A binder for this site on the chemotaxis protein CheY, from Acidobacteriota, has to cover exposed phenylalanine, valine and methionine side chains while accommodating the lysines and acidic residues around them. Burying the greasy part is generally favorable, but taking water from a charge is costly unless it gets a partner. The binder here is a 115-residue nanobody, numbered sequentially rather than by an antibody scheme.

Target: MPRILVIDDSALMREVLGRHLEKAGFDVEAWMPDSVFEVSERLAATKPDLVLCDYQMPGVNGLSVAKMALKADPRPKVVVLTAFRDPEIEANLKKFGVARVLHKPLKAAPLIEALQEILQASSA

Starting binder: QLQLVESGGGLVQAGGSMRLSCAASRNTEFDIVGWHRQAPGKQRELVAKIEGTSTDYADSVKGRFTISRDNTKNTVYLQMNSLKVEDTAVYYCAAFTEELATVYWGQGTQVTVSS

This is the structural model for those sequences.
């Protein structure tokens, strides 16, 4: 069962994503860090196969979180979920190694398909 | 290897003051610096942080603790005033670099506040 760590500052979004992803067969942990200082410890404890990270969060830079996740061992796939449509931001995230940038609003089915594709590609 | 070293801890009477220091072993530009503490039997908690010119404090220490930094000395300070017994904890310095996307932790320094 693939393990997904969801990082999002919206309690509603954490609940909704958690419910949909669990129903789709993922082992989900949803979390809002208080600061970047907590991120490495949570990644080490959770050991996710995939991190689904919001880009804009109060007090926590989503780019920083994505970079920290990409340095974790074992290394998860990293997917960024953003309300922004800025080609420069998206290109920068992909340059750093983010597997995919997805744009809000996003329906559950397309999200689940994207995550399954990303996780299946790593098993090849 | 970059190391953070805390100093300045020890025993102090309630109502007293204490200043903690955290020195980096190399001249490194940190994007965020902060202090955490862990009391016996409790989880480690953020006490204070600086990001640029913005400072944030835990509610339990606001008005009593002040975080500051001296970039010329690669040193972070925590000034603790009006200390209470409940401030007794191991205090940890932490720093983050965006360039390396890495958090560094100090070894911790014990602060004990006696009544």
């Amino acid at each position: 069962m693939p393990r997904i760590l969801v990082i999002d500052d919206s309690a509603l979004m954490r609940e909704v994503l958690g419910r949909h992803l669990e129903k789709a067969g993922f082992d989900v942990e949803a979390w809002m860090p208080d600061s970047v200082f907590e991120v490495s410890e949570r990644l080490a404890a959770t050991k996710p196969d995939l991190v689904l990270c919001d880009y804009q969060m109060p007090g926590v830079n989503g780019l920083s979180v994505a970079k920290m996740a990409l340095k974790a061992d074992p290394r998860p796939k990293v997917v960024v979920l953003t309300a922004f449509r800025d080609p420069e931001i998206e290109a920068n995230l992909k340059k750093f190694g983010v597997a995919r940038v997805l744009h809000k609003p996003l329906k559950a089915a397309p999200l689940i398909e994207a995550l399954q594709e990303i996780l299946q590609a790593s098993s090849a | 290897q970059l190391q953070l070293v805390e100093s300045g801890g020890g025993l102090v009477q309630a109502g007293g003051s204490m200043r903690l220091s955290c020195a980096a072993s190399r001249n490194t530009e940190f994007d965020i610096v902060g202090w955490h503490r862990q009391a016996p039997g409790k989880q480690r908690e953020l006490v204070a942080k600086i990001e640029g010119t913005s400072t944030d404090y835990a509610d339990s220490v606001k008005g009593r603790f002040t975080i500051s930094r001296d970039n010329t000395k690669n040193t972070v300070y925590l000034q603790m005033n009006s200390l209470k017994v409940e401030d007794t904890a191991v205090y940890y310095c932490a720093a983050f670099t965006e360039e390396l996307a890495t958090v560094y932790w100090g070894q911790g320094t014990q602060v004990t506040v006696s009544s």

All structures and outcomes here are computed, and none has been confirmed by experiment.

At the start, binder I32, H36, L46, A94, V103 and W105 surround target F37, while CDR3 also reaches target V36 and the helix bearing S64, K67, M68 and K71. Each trial makes replacements in the parent sequence, meaning the best binder so far, and only an improvement is carried forward.

Trial 1 makes F96W in CDR3, where the phenylalanine rests on target V36, S64 and M68. Compared with the parent sequence, it produces looser predicted binding. No reliable complex emerges, perhaps because the indole is too large for this spot.

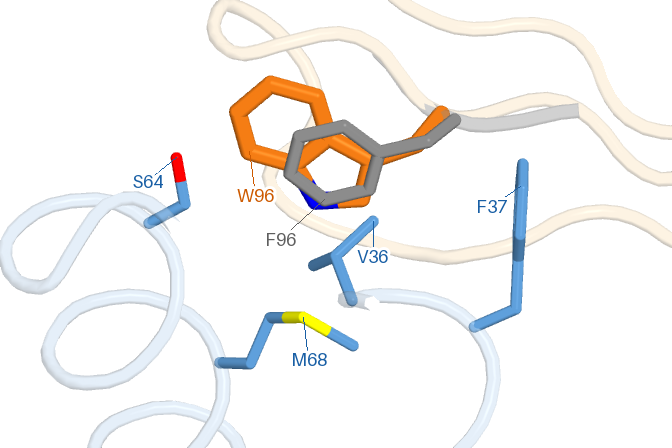
F96W near target V36, F37, S64 and M68, with the old side chain gray, the new one orange and target residues blue. Each close-up shows one of several predicted models, with close polar atoms joined by dashes; the text goes by what most predictions agree on, which may be fewer bonds.

Trial 2 makes A101I at a CDR3 alanine lying against target K67 and M68. When it is introduced, modelled binding is weakened. The binder's placement becomes uncertain, and a branched side chain may not fit where the methyl did.

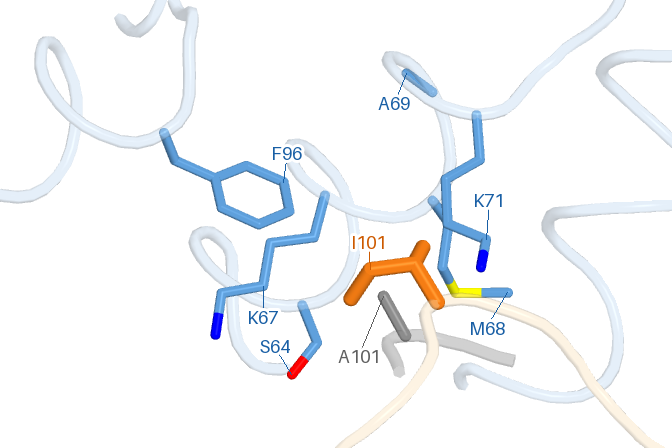
A101I laid onto the parent pose, with the target's S64, K67, M68, A69, K71 and F96.

Trial 3 makes I32V in CDR1, where isoleucine touches target F37. The variant's predicted binding is judged better, and it becomes the parent sequence. Valine touches both target V36 and F37, so losing a carbon may allow a closer approach.

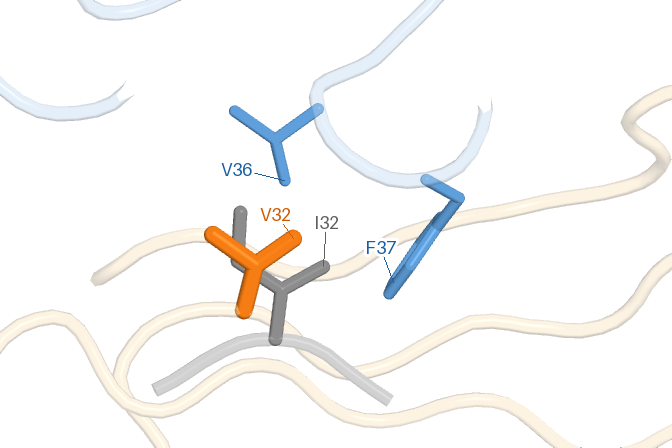
I32V beside target V36 and F37.

Trial 4 pairs S54V, at a CDR2 position without lasting target contact, with F96Y, at the ring on target V36, S64 and M68. Computed binding rises, and both are kept. V54 stays off the target and Y96 retains the ring's contacts. Binder E98 regains its packing and hydrogen bond with target S64 and its salt bridge to K67. Tyrosine seems the likelier cause, though this trial cannot separate the two.

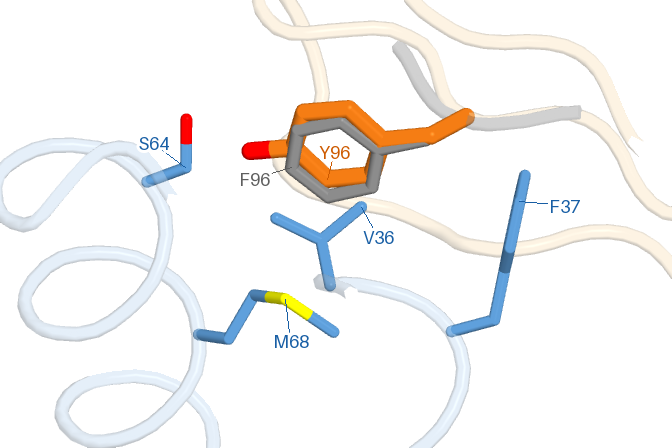
F96Y among target V36, F37, S64 and M68.

Trial 5 makes V32I, at the valine touching target V36 and F37. The variant is predicted to associate less readily than the parent sequence. Isoleucine again touches only F37, supporting the idea that valine fits better.

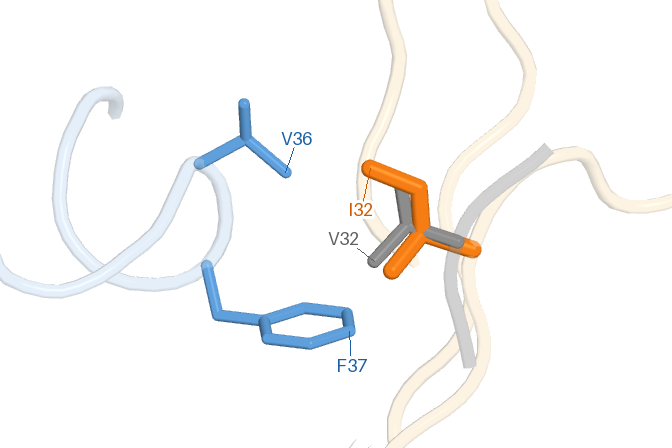
V32I beside target V36 and F37.

Trial 6 combines G34D in CDR1 and A95L in CDR3, both at residues that graze target F37, with Y96L, at the ring on V36, S64 and M68. Predicted binding is far down, with no dependable pose. A buried charge, crowding or loss of the ring could each contribute.

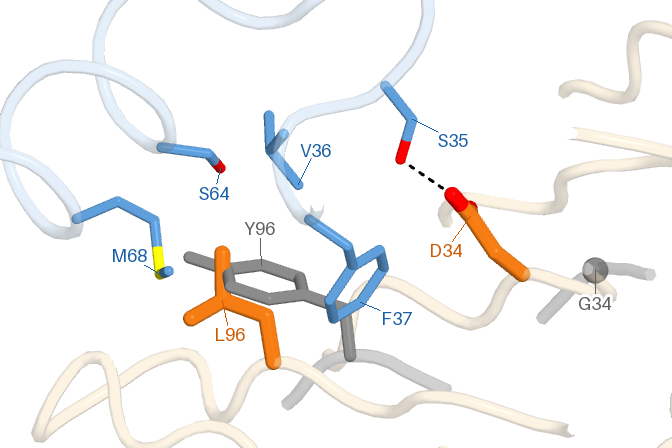
Y96L and G34D with target S35, V36, F37, S64 and M68.

Trial 7 makes L100E at a CDR3 residue sharing a backbone hydrogen bond with target K71. It produces tighter predicted binding and joins the parent sequence. The same bond persists, so contacts do not explain the gain, although an acid may suit the nearby target lysines.

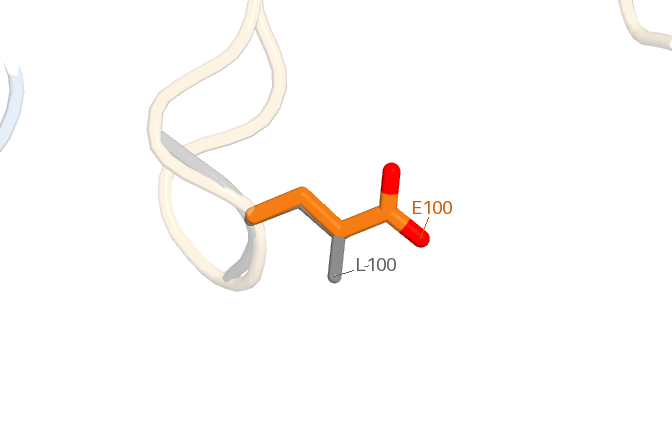
L100E, with no target residue near enough to draw.

Trial 8 makes E29F in CDR1 with T97I and E99R in CDR3, all at positions lacking stable target contact. When they are introduced, modelled binding is improved, and all are carried forward. The new residues make no lasting contact either. An effect on loop shape is possible, but no single replacement can be credited.

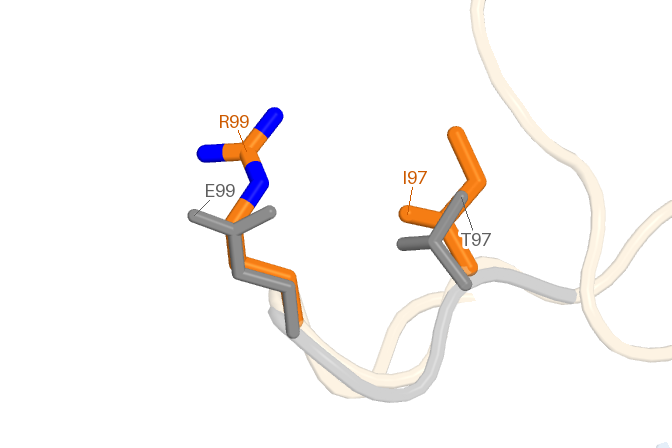
E99R and T97I, with no target residue within drawing range.

Trial 9 makes Y96F, removing the hydroxyl from the ring on target V36, S64 and M68. Its predicted binding is judged worse. The ring keeps its neighbors and binder A101 gains contact with target K71, but binder E98 loses its hydrogen bond to target S64. This isolates a preference for tyrosine, which may help position E98.

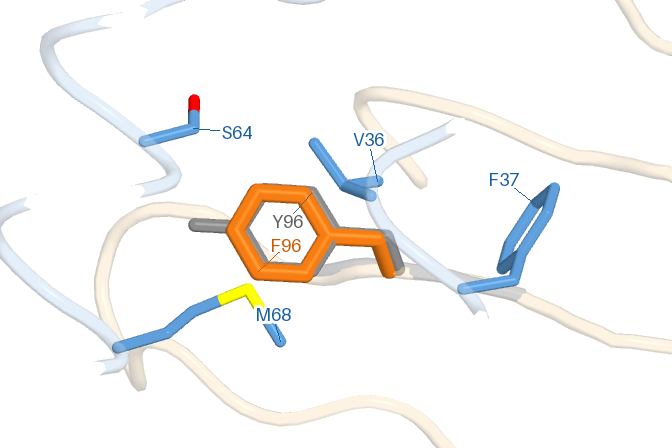
Y96F among target V36, F37, S64 and M68.

Trial 10 combines G34F and A94L, where the glycine skims target F37 and the CDR3 alanine sits against it. Computed binding drops steeply. No convincing complex is found, plausibly because the added bulk fills the space that F37 occupies.

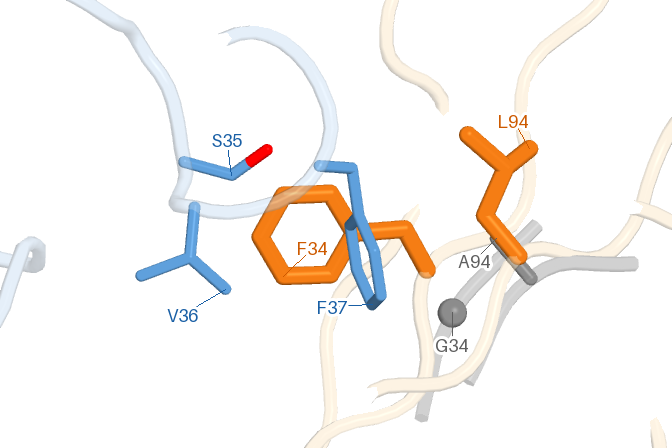
G34F and A94L laid onto the parent pose, with target S35, V36 and F37.

Trial 11 makes E51K in CDR2, where glutamate brushes target G59 and N61. The variant is expected to associate less readily. K51 forms a salt bridge with target D34 and a hydrogen bond to its backbone, and the binder shifts. Binder V32, L46 and K49 gain contacts with target S35, E41 and D34, respectively, while binder V32 leaves target V36, Y96 leaves M68, and R44 loses its salt bridge to E41. The new pairings apparently fail to repay those losses.

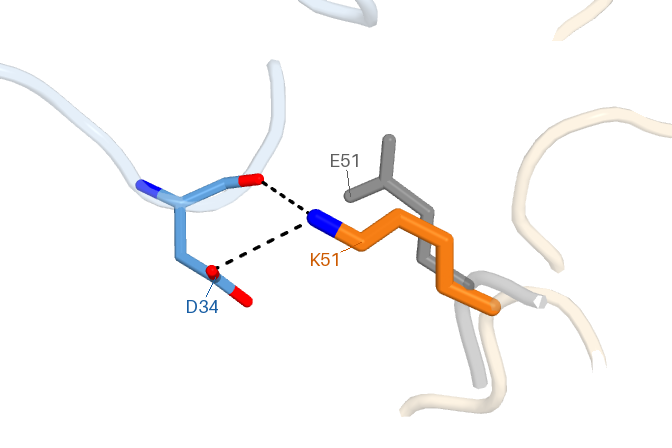
E51K near target D34, with the old binder laid onto the new pose.

Trial 12 makes Y96D, T102D and V103W in CDR3. The tyrosine covers target V36, S64 and M68, the threonine hydrogen-bonds to K71, and the valine meets F37. Predicted binding is sharply down, and the pose is unresolved. Charge on a greasy surface and bulk beside F37 are both suspects.

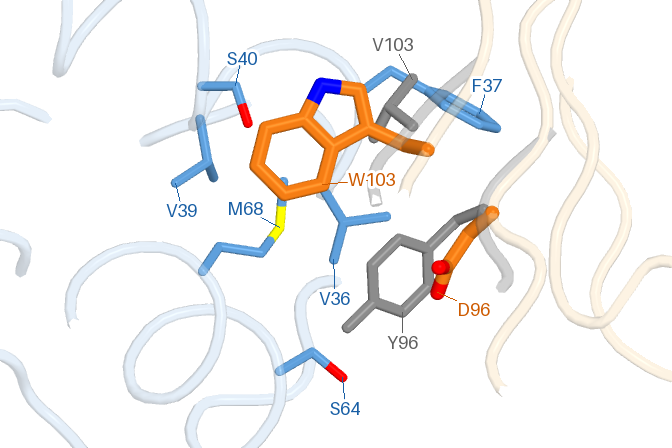
V103W and Y96D laid onto the parent pose, with target V36, F37, V39, S40, S64 and M68.

Trial 13 combines V32Y, G34A and Y96D, changing the valine on target V36 and F37, the glycine grazing F37, and the ring on V36, S64 and M68. Together they produce much looser predicted binding. There is no trustworthy structure to inspect, but disrupted hydrophobic packing is a reasonable guess.

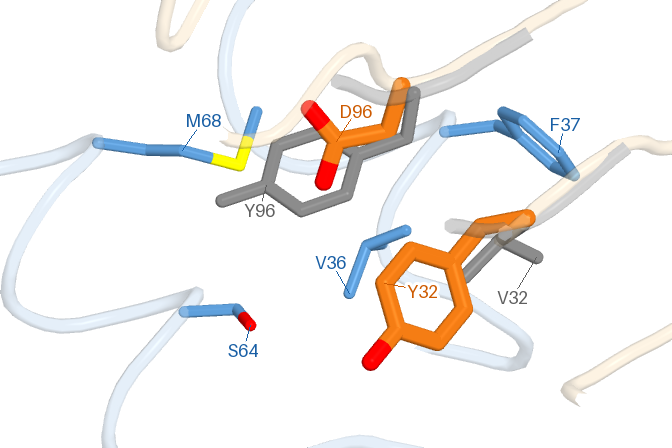
Y96D and V32Y laid onto the parent pose, with target V36, F37, S64 and M68.

Trial 14 makes G34I and A95I, at the fringe of target F37, plus A101M, at the alanine against K67 and M68. With these introduced, modelled binding is greatly weakened. The binder cannot be placed reliably. Each replacement enlarges a small residue, which suggests crowding without locating it.

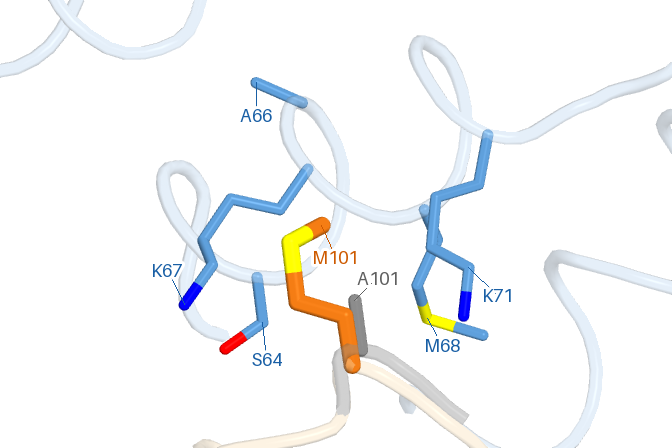
A101M laid onto the parent pose, with target S64, A66, K67, M68 and K71.

Trial 15 pairs A95Y with V103I, where the alanine lightly touches target F37 and the valine lies against it. Predicted binding is judged worse. Y95 still only grazes F37, while I103 adds target M68. Binder Y96 gains contact with F37 and binder K49 bonds to the target D34 backbone. The backbone bond with target K71 passes from binder E100 to A101, and binder R44 loses its salt bridge to target E41. This rearrangement may cost more than it gains.

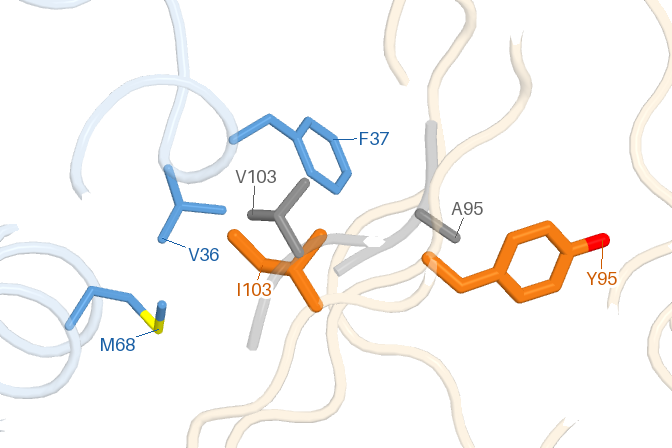
V103I and A95Y with target V36, F37 and M68.

Trial 16 makes A101Q, at the methyl resting on target K67 and M68. Computed binding drops a long way. Glutamine hydrogen-bonds to the K67 backbone and lies along K67 and K71, but gives up M68. As with isoleucine, the likely lesson is that alanine's compact fit is hard to replace.

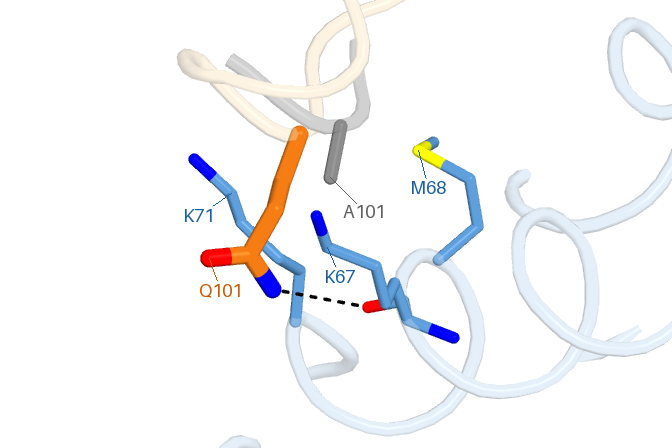
A101Q with target K67, M68 and K71.

Trial 17 makes V103I alone, at the valine against target F37. The variant is predicted to associate less readily. Isoleucine keeps F37 and adds M68, so the contacts do not account for the loss, though crowding is possible.

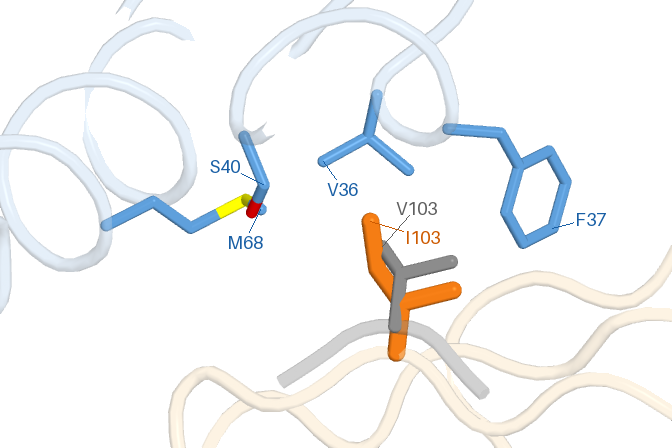
V103I with target V36, F37, S40 and M68.

Trial 18 combines G34L, Y96I and T102E, replacing the glycine near target F37, the ring on V36, S64 and M68, and the threonine bonded to K71. Predicted binding is far down, with no credible pose. Bulk near F37, the missing ring or a disturbed hydrogen bond could be responsible.

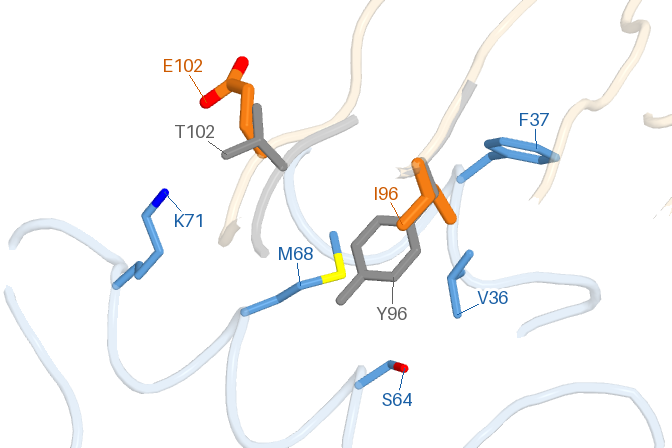
Y96I and T102E laid onto the parent pose, with target V36, F37, S64, M68 and K71.

Trial 19 pairs K49S, at a CDR2 lysine against target S35, with Y96L, at the ring on V36, S64 and M68. The pair produces much looser predicted binding and no well-defined complex. Every variant lacking an aromatic residue at 96 fares similarly, which implicates the ring, although it is never removed alone.

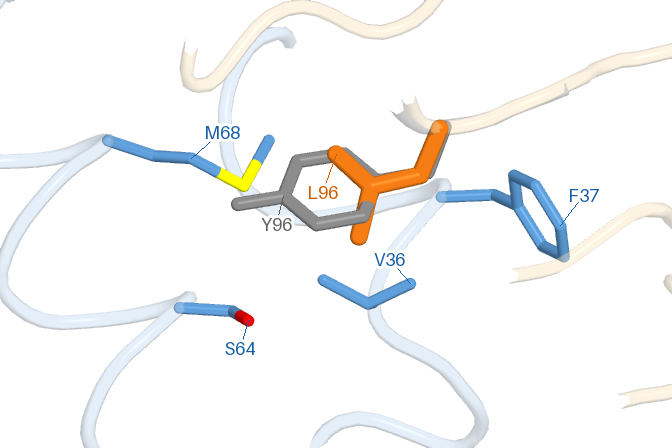
Y96L among target V36, F37, S64 and M68.

The best design overall comes from trial 8 and carries E29F, I32V, S54V, F96Y, T97I, E99R and L100E. Its predicted binding is far better than that of the start, and its interface is modelled with moderate confidence.

Final binder: QLQLVESGGGLVQAGGSMRLSCAASRNTFFDVVGWHRQAPGKQRELVAKIEGTVTDYADSVKGRFTISRDNTKNTVYLQMNSLKVEDTAVYYCAAYIEREATVYWGQGTQVTVSS

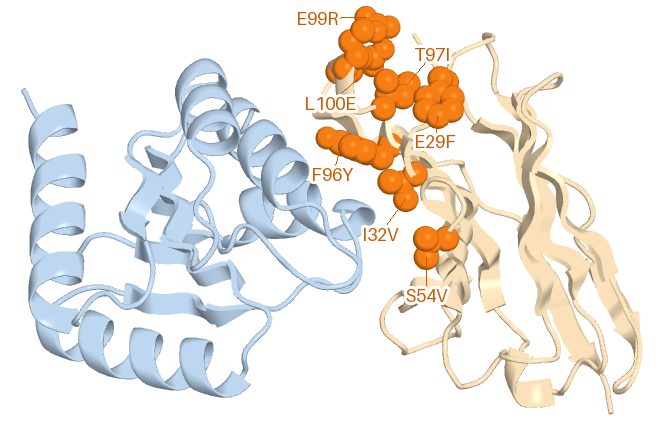
The final complex, with the target pale blue, the binder pale orange and side chains that differ from the start as orange spheres.

The predictions favor a close-fitting pocket for target F37, lined by binder V32, H36, A94, V103 and W105, with valine preferred to isoleucine at both 32 and 103. Over target V36, S64 and M68, they favor tyrosine at binder 96 ahead of phenylalanine, and phenylalanine ahead of tryptophan. Binder 101 does best as a small alanine against target K67 and M68.

Around that core, the favored model pairs binder E98 with target S64 and K67, binder E100 and T102 with target K71, and binder R44 with target E41. Glutamate is preferred to leucine at binder 100 and to lysine at 51. The predictions argue against enlarging binder 101 or 103 and, on the evidence of combined replacements only, against enlarging G34, A94 or A95 or giving up the aromatic ring at 96.